Biochemist: A phenylalanine on one strand of the bacterial repressor YvoA offers a binder both an aromatic ring and a backbone to pair with. Here is that target: MSSNSLYMEIYLDILSNIKKGVYSENSPIASERELCSLYHVSRSTIRQAMLLLYENGYVYKVQGRGTYVKPSIFEQSLYKFYSFTDELKKNNMDICNSIISYNIINLDTNLSSILNRPKDELFHKIVRLRTVENSPLMIESTYLPKNRFFKIEETLLENGSLYAYLKSTYSLNVDRASETFKPILPKSWQAELLNISTKTPCTLLERFSYEEDELIEYTSSIVRGDKYVFKVNLSN

And here is the starting minibinder, 81 residues long: SDKPLPFARSTFFLDEDGNPFALVVVGTEESYEIFVIELTPDPIVIRFSIDGLNVRVDVEFDPDTFIAKVDYYLSYDDDDN

How do they meet?

Structural biologist: That phenylalanine is the target's F181. Binder residues 68 to 74 pair with the target strand from F181 back to D175, and binder S10 and F12 rest against the ring. All structures and binding effects here come from computation, not measurement.

Biochemist: The first round changes the binder's F to M at position 7, L to I at position 23 and K to Q at position 69. L23 packs against target V232, while F7 grazes target Y82 and K69 the paired strand. What would you anticipate?

Structural biologist: A decline in predicted binding, so the starting design remains the current lead. The pose shifts: I23 meets target F230, Q69 meets target T180, and M7 has no steady partner. Binder R9 gains a salt bridge to target E140, apparently too little to compensate. No single substitution can be blamed.

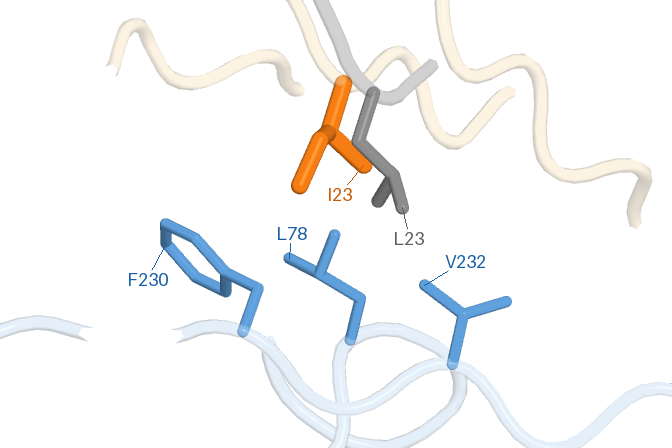
L to I at position 23 near target L78, F230 and V232, with the old side chain gray, the new one orange and target residues blue. Throughout, dashed lines are the polar contacts of just the one model drawn; the description keeps to bonds found in a majority of the models.

Biochemist: Next come L to N at position 5, R to G at position 9 and T to L at position 11. Loop residue L5 touches target Y163 and K167, R9 lies against the like-charged target R207, and T11 touches target F230. Is this worth synthesizing for tighter binding?

Structural biologist: Probably not; predicted binding looks unchanged, and the lead stays. N5 retains only K167, G9 hardly reaches the target, and L11 finds target F74 and Y228. Relieved repulsion may offset lost packing.

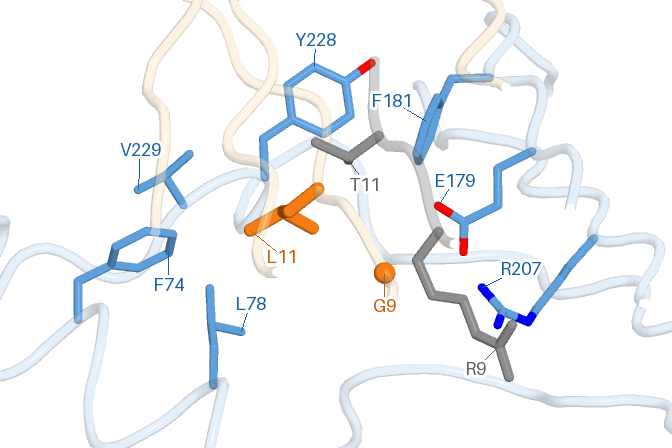
T to L at position 11 and R to G at position 9, with target F74, E179, R207 and Y228.

Biochemist: Binder A8, in the first strand, makes a backbone hydrogen bond to target R207. After A to G at position 8, does binding go down?

Structural biologist: No, it is predicted to go up, and this becomes the current lead. The hydrogen bond survives, and binder L5 now also reaches target N173. Losing the methyl group perhaps lets the strand settle differently.

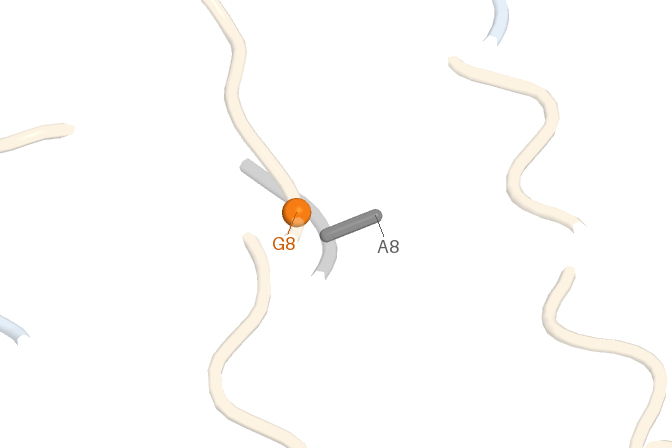
A to G at position 8 of the binder.

Biochemist: Now take E to L at position 29, F to G at position 66 and L to N at position 74. Binder E29 brushes target Q76, F66 rests on target P183, and L74 packs and pairs with target D175. Would these tighten or loosen the grip?

Structural biologist: Loosen it greatly, by prediction, so we keep the lead. No reliable pose emerges. Removing hydrophobic side chains at both ends of the pairing strand could be responsible, though the substitutions aren't separated.

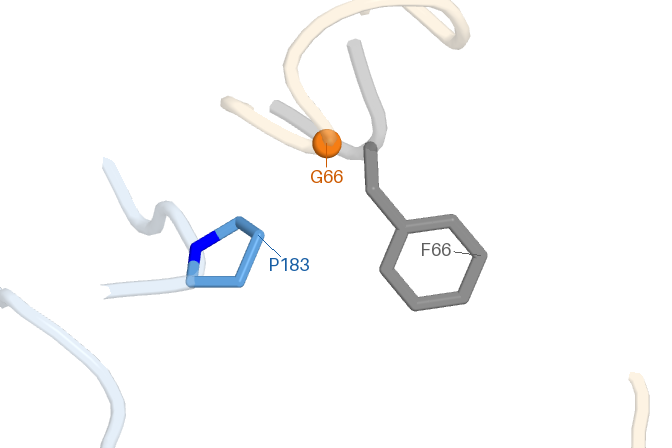
F to G at position 66, beside target P183.

Biochemist: Binder Y72 pairs with the backbone of target A177, packs against A177 and E179, and hydrogen bonds to E179. What do you anticipate from Y to M at position 72?

Structural biologist: A steep predicted decline, and the lead holds. M72 preserves the pairing and packing but loses the bond to E179. Methionine has neither hydroxyl nor rigid ring, which suggests that greasy bulk alone is insufficient here.

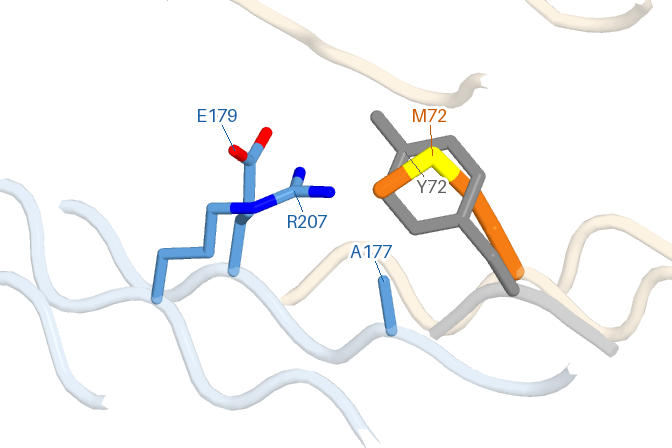
Y to M at position 72, with target A177, E179 and R207.

Biochemist: Binder E29 sits in a loop, just skimming target Q76. Is E to D at position 29 worth making?

Structural biologist: Likely yes; computed binding improves, making this the current lead. In the shifted pose, D29 forms a salt bridge with target K167, and binder E16 touches target K231. The charge is the same, so the shorter side chain may favor a better placement.

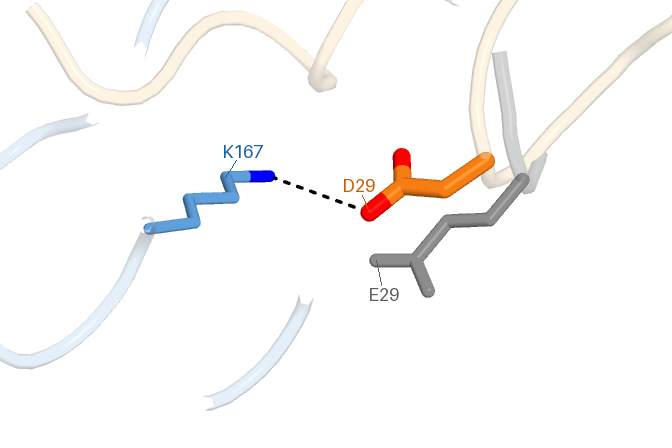
E to D at position 29, with target K167.

Biochemist: Binder D51, another loop residue, has no steady target contact. Does binding drop with D to E at position 51?

Structural biologist: Yes, sharply in the prediction, so it isn't kept. E51 finds no partner either, and binder E16 leaves target K231. The contacts don't explain so large a loss; aspartate might support the loop's shape.

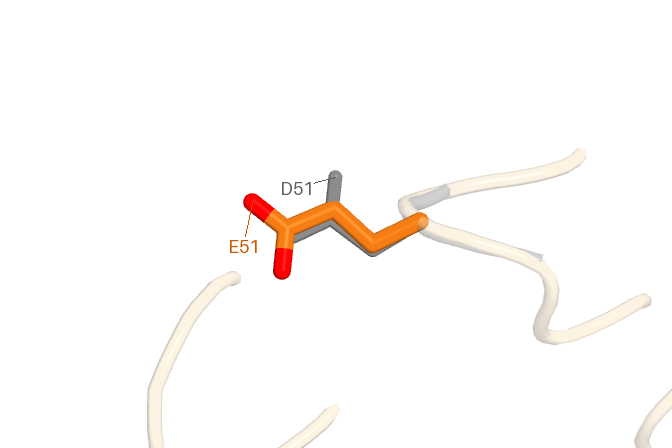
D to E at position 51 of the binder.

Biochemist: Binder S75, at the end of the pairing strand, makes no lasting contact. Would S to K at position 75 tighten or loosen the grip?

Structural biologist: Neither, the model suggests, and the lead stands. K75 doesn't engage the target. Binder E16 again leaves target K231, so that contact seems dispensable.

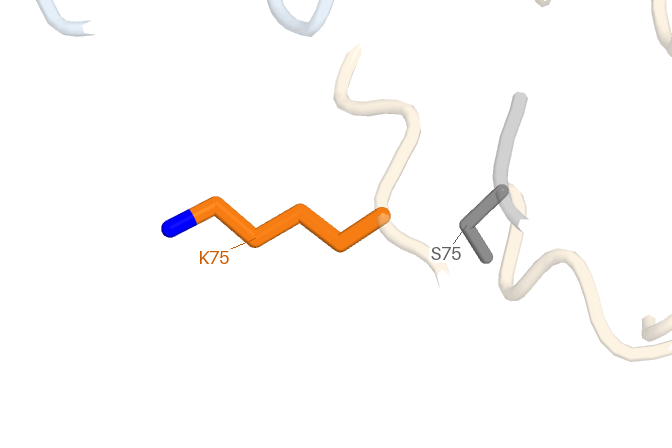
S to K at position 75 of the binder.

Biochemist: Binder I44, in the fourth strand, also lacks a steady partner. What would you anticipate from I to R at position 44?

Structural biologist: A large decline in predicted binding, with no dependable pose, so we keep isoleucine. A long, charged side chain may disrupt the binder's own packing.

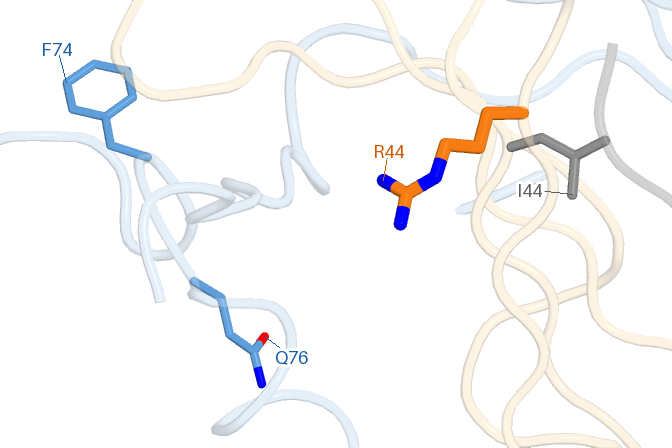
I to R at position 44, near target F74 and Q76.

Biochemist: Binder F35, in the third strand, has no consistent hold on the target. Is F to L at position 35 worth synthesizing?

Structural biologist: No, it is predicted to bind far worse, and the lead stays. L35 makes no steady contact, and binder D29 loses its salt bridge to target K167. The ring may brace the fold that presents the interface.

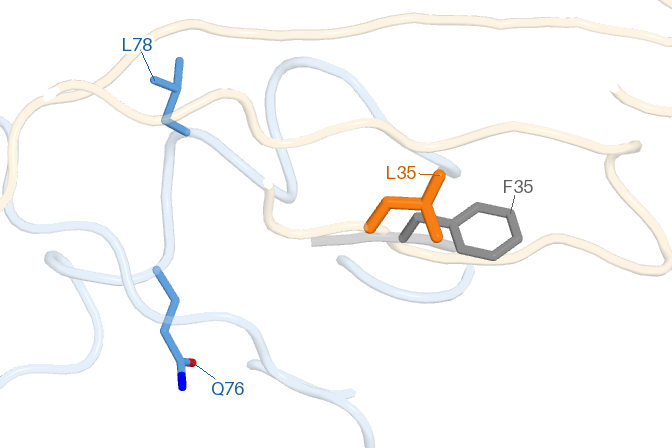
F to L at position 35, near target Q76 and L78.

Biochemist: Consider R to K at position 9, I to L at position 46 and L to N at position 74. In the current lead, R9 forms a salt bridge with target E140 while lying near R207, I46 has no steady contact, and L74 pairs with target D175. Does binding go down?

Structural biologist: Yes, predicted binding falls a long way, and nothing is carried forward. The complex can't be placed with confidence. Both variants containing N74 behave this way, which makes it a suspect, though it never appears alone.

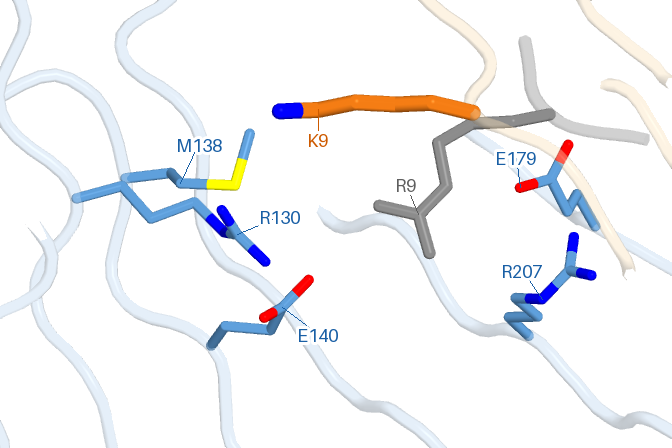
R to K at position 9, with target E140, E179 and R207.

Biochemist: Binder F66 lies against target P183. Would F to W at position 66 tighten or loosen the grip?

Structural biologist: Loosen it, according to the prediction, so phenylalanine stays. W66 still covers the proline, but binder L5 comes off target Y163. Aromatic rings pack well against proline, yet this larger one may nudge the binder out of position.

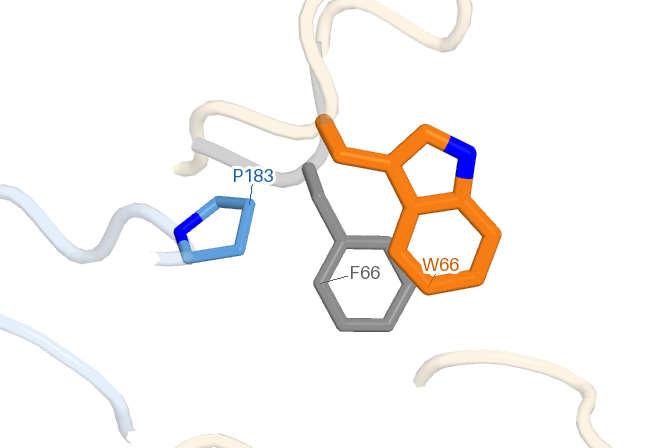
F to W at position 66, against target P183.

Biochemist: What about F to E at position 7, T to A at position 11 and L to F at position 74? Here F7 has no steady partner, T11 grazes target F181, and L74 packs and pairs with target D175. What do you anticipate?

Structural biologist: A predicted improvement, and all three enter the current lead. E7 meets target Y163, A11 meets target Y82, and F74 keeps its pairing while also covering target V174, which binder L5 now reaches too. Binder D29 and E16 lose their contacts with target K167 and K231. Broader packing plausibly outweighs that, but the credit can't be divided.

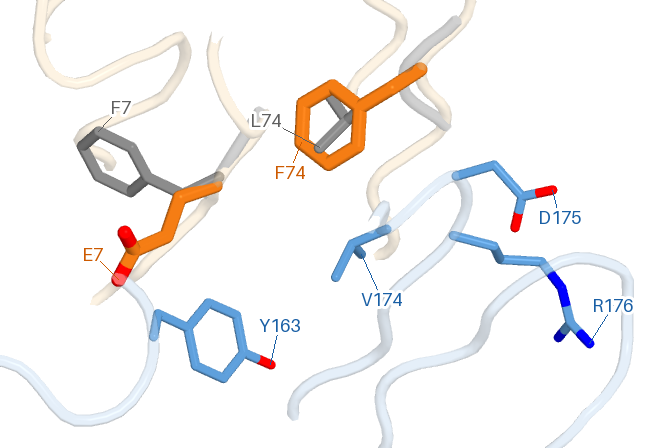
L to F at position 74 and F to E at position 7, with target Y163, V174, D175 and R176.

Biochemist: Then take L to Q at position 5, E to D at position 33 and V to D at position 36. Binder L5 now nestles among target Y163, K167, L172, N173 and V174; E33 and V36 have no steady contacts. Is this worth making?

Structural biologist: No, computed binding is much worse, without a credible pose, and the lead remains. Glutamine may suit that patch poorly, but an earlier variant tolerated N5. Putting a charge in place of V36 could instead upset the binder's third strand.

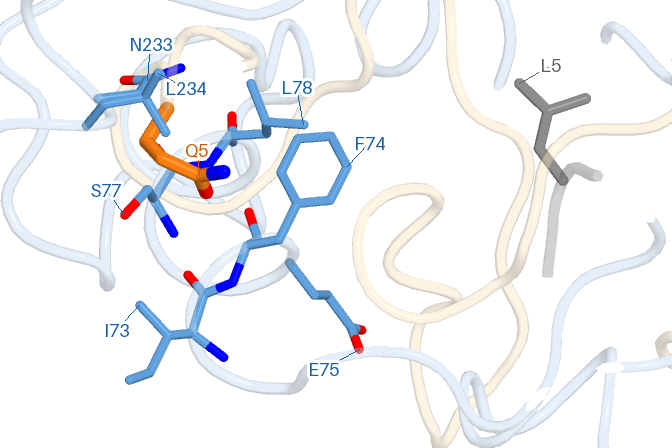
L to Q at position 5, with target residues including F74, L78 and L234.

Biochemist: Binder I44 still has no steady target contact. Does binding go down after I to V at position 44?

Structural biologist: No, it stays about level in the prediction, so the lead is retained. V44 makes no steady contact either. Unlike arginine, valine is branched and hydrophobic, so it probably fills isoleucine's role.

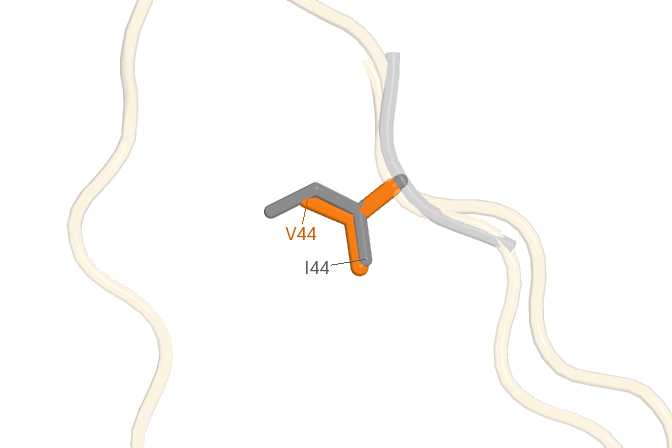
I to V at position 44 of the binder.

Biochemist: Which design comes out best overall?

Structural biologist: The one carrying E7, G8, A11, D29 and F74. Its predicted binding is far better than the start's, and its interface is modelled with confidence: SDKPLPEGRSAFFLDEDGNPFALVVVGTDESYEIFVIELTPDPIVIRFSIDGLNVRVDVEFDPDTFIAKVDYYFSYDDDDN

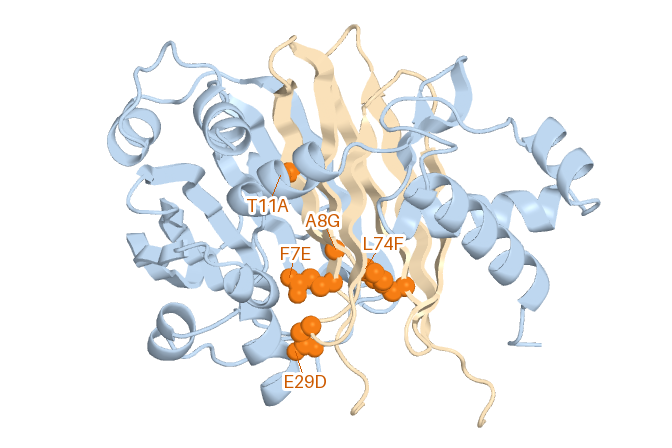
The final complex, with the target pale blue, the binder pale orange and side chains that differ from the start as orange spheres.

Biochemist: So what does this target want from a binder?

Structural biologist: The predictions favor a strand pairing binder positions 68, 70, 72 and 74 with target F181, E179, A177 and D175. Along it, they favor tyrosine at 72 to hydrogen bond with E179, phenylalanine at 66 against P183, and a hydrophobic residue at 74, phenylalanine in the best design. Alongside, binder G8 bonds to target R207 through its backbone, S10 bonds to E179, F12 packs against F181, and L5 covers the patch around Y163 and V174.

They argue against methionine at 72, tryptophan at 66 and, less certainly, asparagine at 74. Away from the contacts, they favor aspartate at 29 and 51, phenylalanine at 35 and an uncharged, branched residue at 44. Even a conservative substitution where the binder doesn't touch the target can cost a great deal of predicted binding.